# Reshaping an antibody interface with Cas2

The target was the CRISPR-associated endoribonuclease Cas2 from Bacillota: MNRITNNVTLVCYDISNDKLRRKIDNCLKDYGIRLQYSVFLCRIEQTGVERLRRKLANIHSQFEKEYNPRDSLIFVEHIPECQIEFFFDKGIKLSNQEYKIF

The starting binder was an antibody Fv: VH: EVQLVESGGGLVQPGGSLRLSCAASGFFDEDYGMSWVRQAPGKGLEWVASINYDGSKTDYADSVKGRFTISADTSKNTAYLQMNSLRAEDTAVYYCARLVIYLLTFDLWGQGTLVTVSS VL: DIQMTQSPSSLSASVGDRVTITCRASQDIYSWLAWYQQKPGKAPKLLIYSASRLQSGVPSRFSGSGSGTDFTLTISSLQPEDFATYYCQQGLNSPLTFGQGTKVEIK

Binder residues are marked HC (heavy chain) or LC (light chain) and numbered sequentially along each chain. Residues without a chain label belong to the target.

In the starting model, CDR-H3 lay against Asp30, Tyr31, Gly32 and the Arg43–Ile44 loop, and also reached the target's N-terminus. Acidic residues of CDR-H1 faced the helical Arg51 and Lys55, while the light chain covered Lys29, Ile33 and Glu81. All structures and binding changes here were computed, and none was checked by experiment. Each variant was compared with the template, meaning the best design up to that point.

## 1. HC L104E

HC Leu104, in CDR-H3, packed against the target's Met1 and Arg3. With glutamate there, the variant was predicted to bind far more weakly and was dropped.

No reliable pose emerged, so the new contacts could not be read. A carboxylate might have paired with Arg3, but the cost of burying a charge in place of a hydrophobic side chain probably dominated.

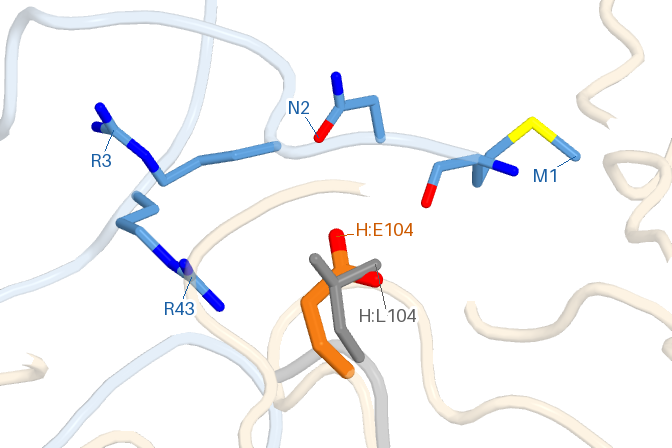
HC L104E overlaid on the template's pose near Met1, Arg3 and Arg43, with the old side chain gray, the new one orange and target residues blue. Each close-up shows one of several predicted models, with close polar atoms joined by dashes; the description keeps to bonds found in a majority of the models.

## 2. LC R53D

LC Arg53, in CDR-L2, formed a salt bridge with Asp25 and packed on Lys29, but also sat near the like charge of Arg34. Reversing its charge was predicted to boost binding, and this variant became the template.

The aspartate kept the packing on Lys29 and formed a salt bridge with it. The pose shifted too, and HC Tyr102 gained packing and a hydrogen bond with Glu45. An acid probably suited the neighborhood of Lys29 and Arg34 better, although the movement may have contributed.

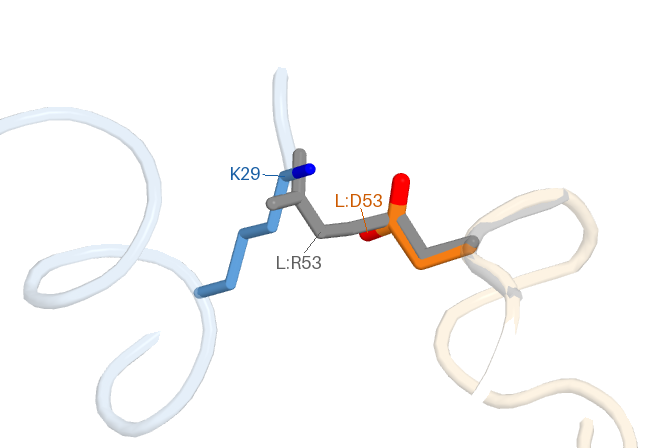
LC R53D beside Lys29, with the earlier binder overlaid on the variant's pose.

## 3. HC K57S

In CDR-H2, HC Lys57 rested against Arg3 and the target's C-terminal Phe102, putting its positive charge close to the arginine. The serine variant was predicted to bind more tightly, and the change was carried forward.

Serine preserved that packing and hydrogen-bonded to Lys100 and the backbone of Ile101. Next door, the backbone of HC Thr58 gained a hydrogen bond to Lys100. A short, neutral side chain likely relieved repulsion and let the target's tail settle against the loop.

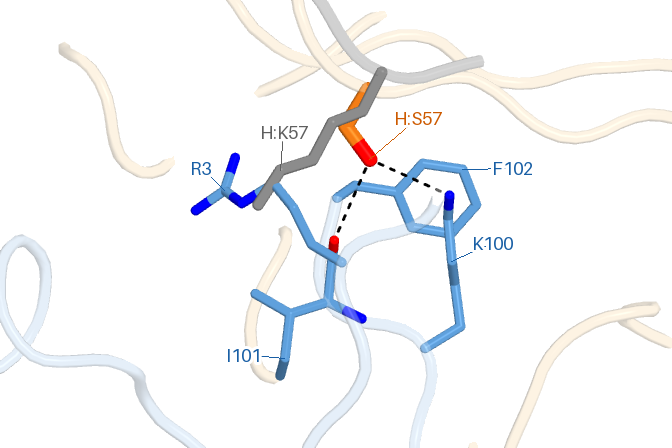
HC K57S with Arg3, Lys100, Ile101 and Phe102.

## 4. LC Y49D

LC Tyr49, a framework residue just before CDR-L2, packed on Lys29. Aspartate here was predicted to diminish binding, so the tyrosine stayed.

The new side chain made no lasting contact with the target. An aromatic ring can cradle the aliphatic stem of a lysine, whereas aspartate was probably too short to replace that packing with a salt bridge.

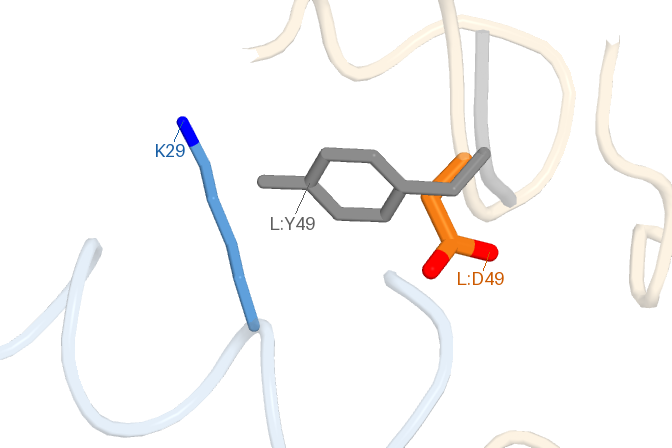
LC Y49D next to Lys29.

## 5. LC Y30K

In the current pose, LC Tyr30 of CDR-L1 packed on Leu94 and hydrogen-bonded to Ser95, including its backbone. The lysine variant scored above the template and took its place.

Lysine packed on Ile33 and Leu94, formed a salt bridge with Glu81 and hydrogen-bonded to Tyr99. Its shape seemed well matched to the site, with a hydrocarbon stem for the nonpolar residues and a charged tip for the acid. Elsewhere, HC Thr58 gained a backbone-to-backbone hydrogen bond with Met1 and LC Leu92 packed on Gln97, while HC Tyr102 lost contact with Gly48.

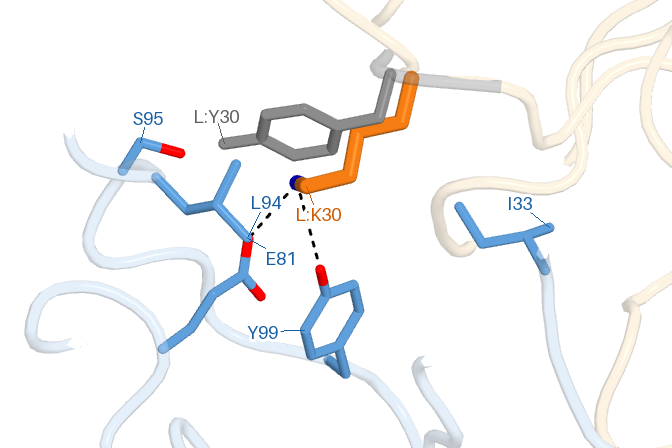
LC Y30K among Ile33, Glu81, Leu94, Ser95 and Tyr99.

## 6. LC S94N

LC Ser94, in CDR-L3, packed against Lys100. Its replacement by asparagine was predicted to be very harmful and was not kept.

The asparagine only grazed Met1, and the pose shifted. HC Ser50 and HC Asn52 came off Phe102, and HC Ser57 lost its bond to the Ile101 backbone. New packing on Met1, Leu41 and Arg43 evidently did not compensate. There may have been too little room for the larger amide beside the target's tail.

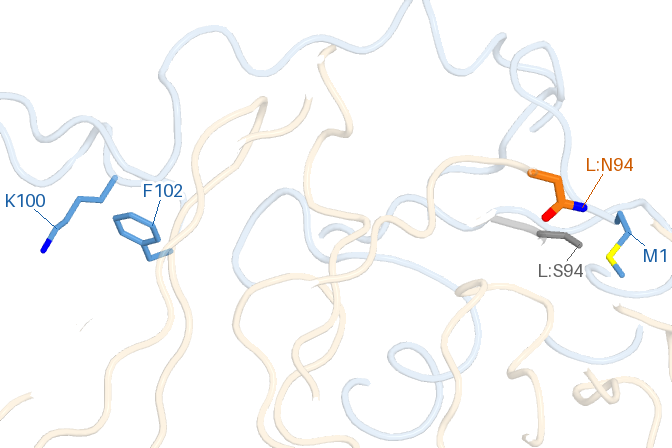
LC S94N with Met1, Lys100 and Phe102.

## 7. HC D31G

HC Asp31, in CDR-H1, packed on and hydrogen-bonded to Tyr31, and formed salt bridges with Arg51 and Lys55. Removing its side chain was predicted to be harmless but no help, and the template stood.

Glycine barely reached Arg51, and the bond between HC Thr58 and Met1 was also lost. The aspartate's contacts apparently brought little net gain, perhaps because HC Asp29 and HC Glu30 already paired with the same basic residues.

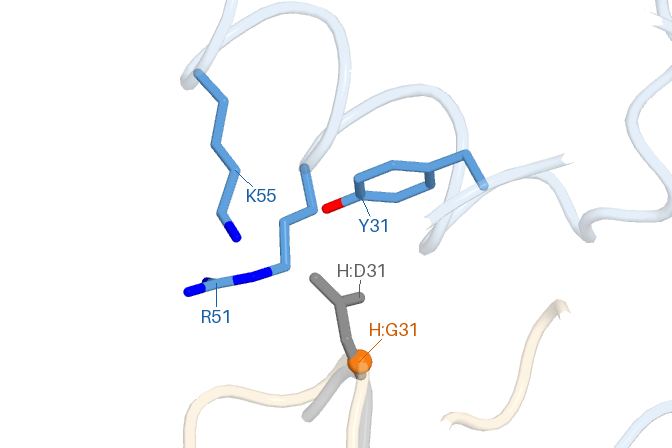
HC D31G facing Tyr31, Arg51 and Lys55.

## 8. HC D31Q

The same HC Asp31, with its contacts to Tyr31, Arg51 and Lys55, was next changed to glutamine. This variant scored below the template and was discarded.

Glutamine only brushed Asp30, Tyr31 and Lys55. Farther away, HC Ser57, HC Asp59 and LC Asn93 lost contacts with the target's tail. Since glycine had been tolerated, loss of charge alone was an unlikely explanation. The longer side chain may have fitted poorly and disturbed the seating of the Fv.

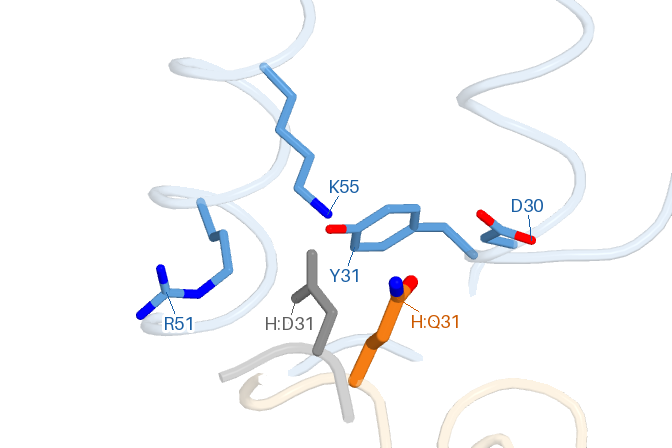
HC D31Q near Asp30, Tyr31, Arg51 and Lys55.

## 9. HC Y102L

HC Tyr102, in CDR-H3, packed on Tyr31, Ile44 and Glu45. It hydrogen-bonded to Glu45 and Arg51, and through its backbone to Arg43. Leucine was predicted to diminish binding sharply, so tyrosine was retained.

Leucine kept the backbone bond and the packing on Tyr31 and Ile44, but lost the contacts with Glu45 and Arg51. CDR-H1 also loosened, with HC Asp29 losing Lys55 and HC Asp31 losing Tyr31. The site appeared to need the ring's reach and its polar hydroxyl as well as hydrophobic bulk.

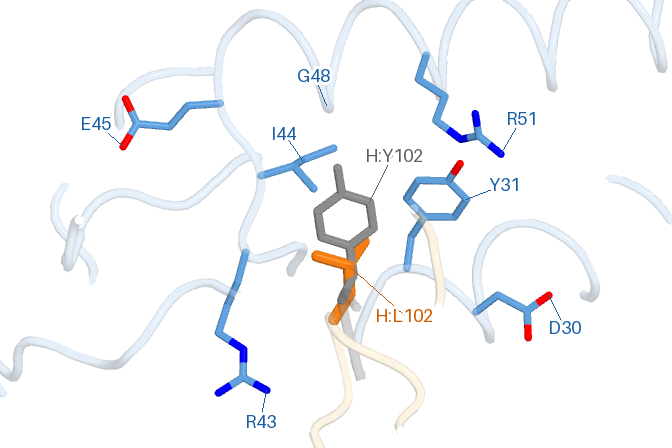
HC Y102L surrounded by Tyr31, Arg43, Ile44, Glu45 and Arg51.

## 10. LC W32F

LC Trp32, in CDR-L1, lay across Gly32, Ile33 and Arg43. The phenylalanine variant was predicted to bind about as tightly as the template and was not adopted.

The smaller ring gave up Gly32 but still packed on Ile33 and Arg43, which suggested that those were the more useful contacts.

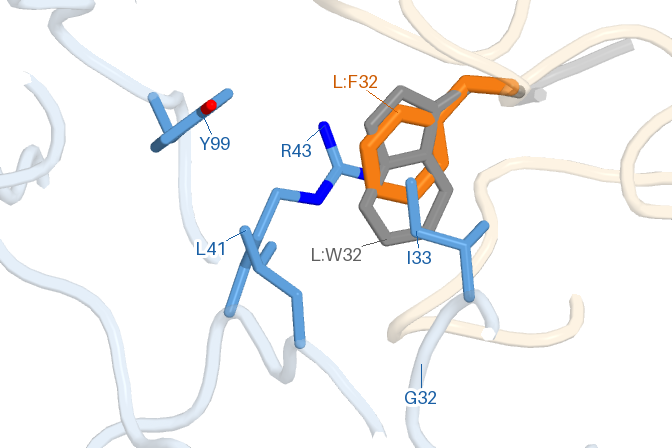
LC W32F with Gly32, Ile33 and Arg43.

## 11. HC S56G

HC Ser56, in CDR-H2, had no persistent contact with the target. With glycine in its place, the variant scored far below the template, and serine stayed.

Glycine made no contact either, yet the pose shifted. HC Ser50 and HC Asn52 left Phe102, and HC Ser57 lost the Ile101 backbone, while CDR-L1 gained contacts with Leu41 and Glu81. Direct contacts at this position could not explain the result. Glycine may have loosened the loop that held the target's tail.

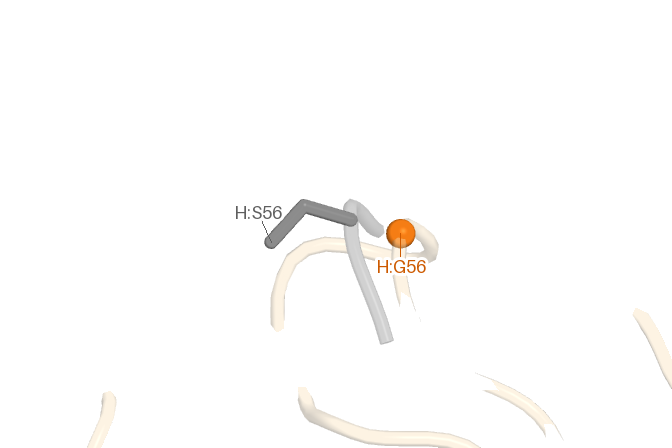
HC S56G, with no target residue near enough to be drawn.

## 12. LC S50Q

LC Ser50, in CDR-L2, lightly touched Gly32 and Ile33. Glutamine was predicted to be harmful and was set aside.

It did pack on Ile33, so the contacts gave no clear reason for the decline. Possibly a larger polar group was costly to place against this nonpolar strand residue.

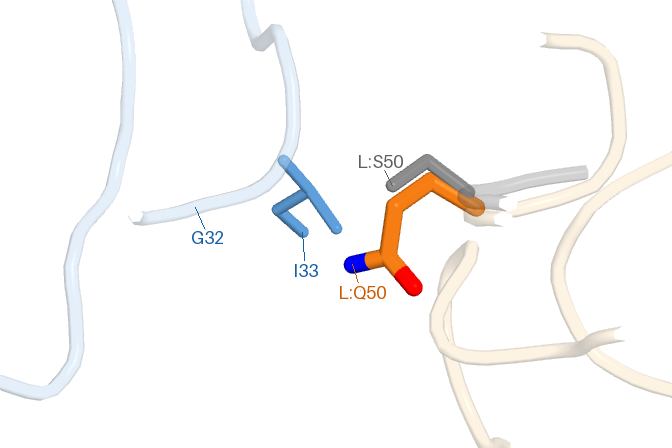
LC S50Q beside Gly32 and Ile33.

## 13. LC Q27T

LC Gln27, in CDR-L1, just grazed Gln97. Threonine was predicted to leave binding essentially unchanged, and the template remained as it was.

The shorter side chain had no stable target contact, and the bond between HC Thr58 and Met1 disappeared. As with HC D31G, losing that bond carried no evident penalty. LC position 27 was probably too peripheral to matter much.

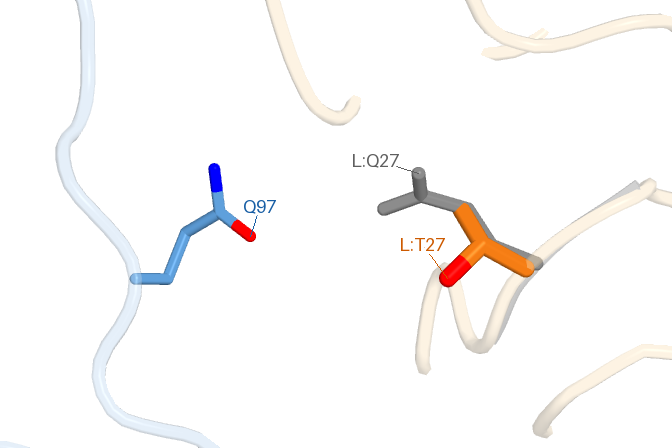
LC Q27T near Gln97.

## 14. LC N93H

LC Asn93, in CDR-L3, hydrogen-bonded to the backbone of Glu98 and Lys100. The histidine variant was predicted to bind more weakly and was not taken forward.

Histidine lost those bonds and made only a glancing contact with Gln97. The bond from HC Thr58 to Met1 went too. Asparagine's compact amide can both donate and accept hydrogen bonds along a peptide backbone, and the imidazole probably could not reproduce that geometry.

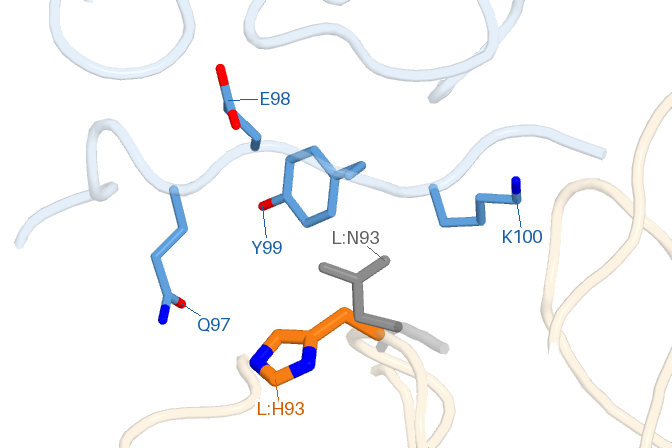
LC N93H alongside Gln97, Glu98, Tyr99 and Lys100.

## 15. LC D53R

LC Asp53 now packed on Lys29 without a steady salt bridge. Restoring the original arginine was predicted to diminish binding, so aspartate was kept.

Arginine still packed on Lys29, regained the salt bridge with Asp25 and hydrogen-bonded to Asn26, but again came close to Arg34. HC Ser57 and HC Thr58 lost their bonds to Ile101 and Met1. Both directions of this swap favored the acid, suggesting that the surrounding positive charge mattered more than any single ion pair.

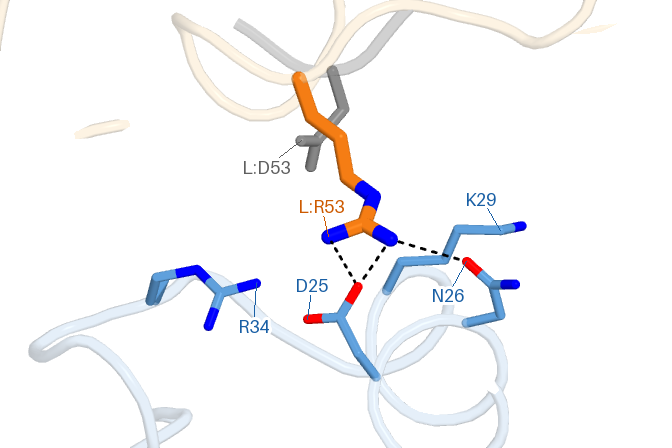
LC D53R with Asp25, Asn26, Lys29 and Arg34.

## The resulting design

The best design combined LC R53D + HC K57S + LC Y30K. It was predicted to bind far more tightly than the starting Fv, and its interface was modelled with confidence.

Its sequence was: VH: EVQLVESGGGLVQPGGSLRLSCAASGFFDEDYGMSWVRQAPGKGLEWVASINYDGSSTDYADSVKGRFTISADTSKNTAYLQMNSLRAEDTAVYYCARLVIYLLTFDLWGQGTLVTVSS VL: DIQMTQSPSSLSASVGDRVTITCRASQDIKSWLAWYQQKPGKAPKLLIYSASDLQSGVPSRFSGSGSGTDFTLTISSLQPEDFATYYCQQGLNSPLTFGQGTKVEIK

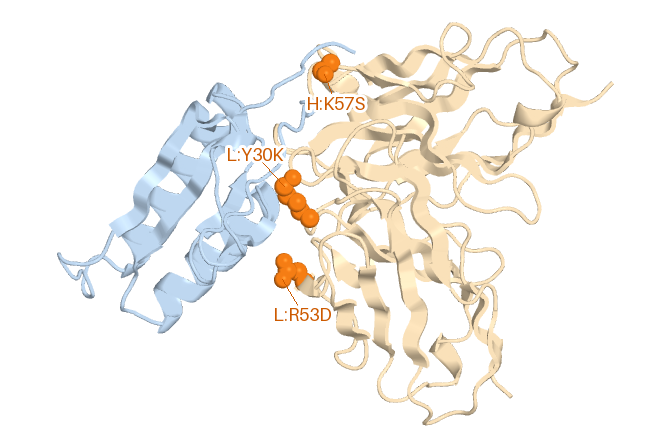
The whole final complex, with the target pale blue, the binder pale orange and the side chains that differ from the start as orange spheres.

## What this target wants from a binder

The predictions favored a tyrosine at HC 102, packing between Tyr31 and Ile44 and hydrogen-bonding to Glu45 and Arg51. They also favored a firm hold on the target's C-terminal tail, through serine at HC 57, asparagine at LC 93 and the small serine at LC 94. Phe102 was enclosed by CDR-H2 and CDR-H3 residues, including HC Leu104, and both pose shifts that pulled CDR-H2 off it came with large predicted losses.

The preferred charges followed the local surface: lysine at LC 30 toward Glu81, aspartate at LC 53 near Lys29 and Arg34, and a neutral residue at HC 57 near Arg3. Aromatic packing was favored at LC 49 against Lys29, and either tryptophan or phenylalanine served at LC 32 against Ile33 and Arg43. Glycine was tolerated at HC 31 and threonine at LC 27.

The models argued against acids at HC 104 or LC 49, basic side chains at HC 57 or LC 53, and leucine at HC 102. They also disfavored the bulkier polar residues tried at HC 31, LC 50, LC 93 and LC 94, as well as glycine at HC 56, even though that position made no steady contact with the target.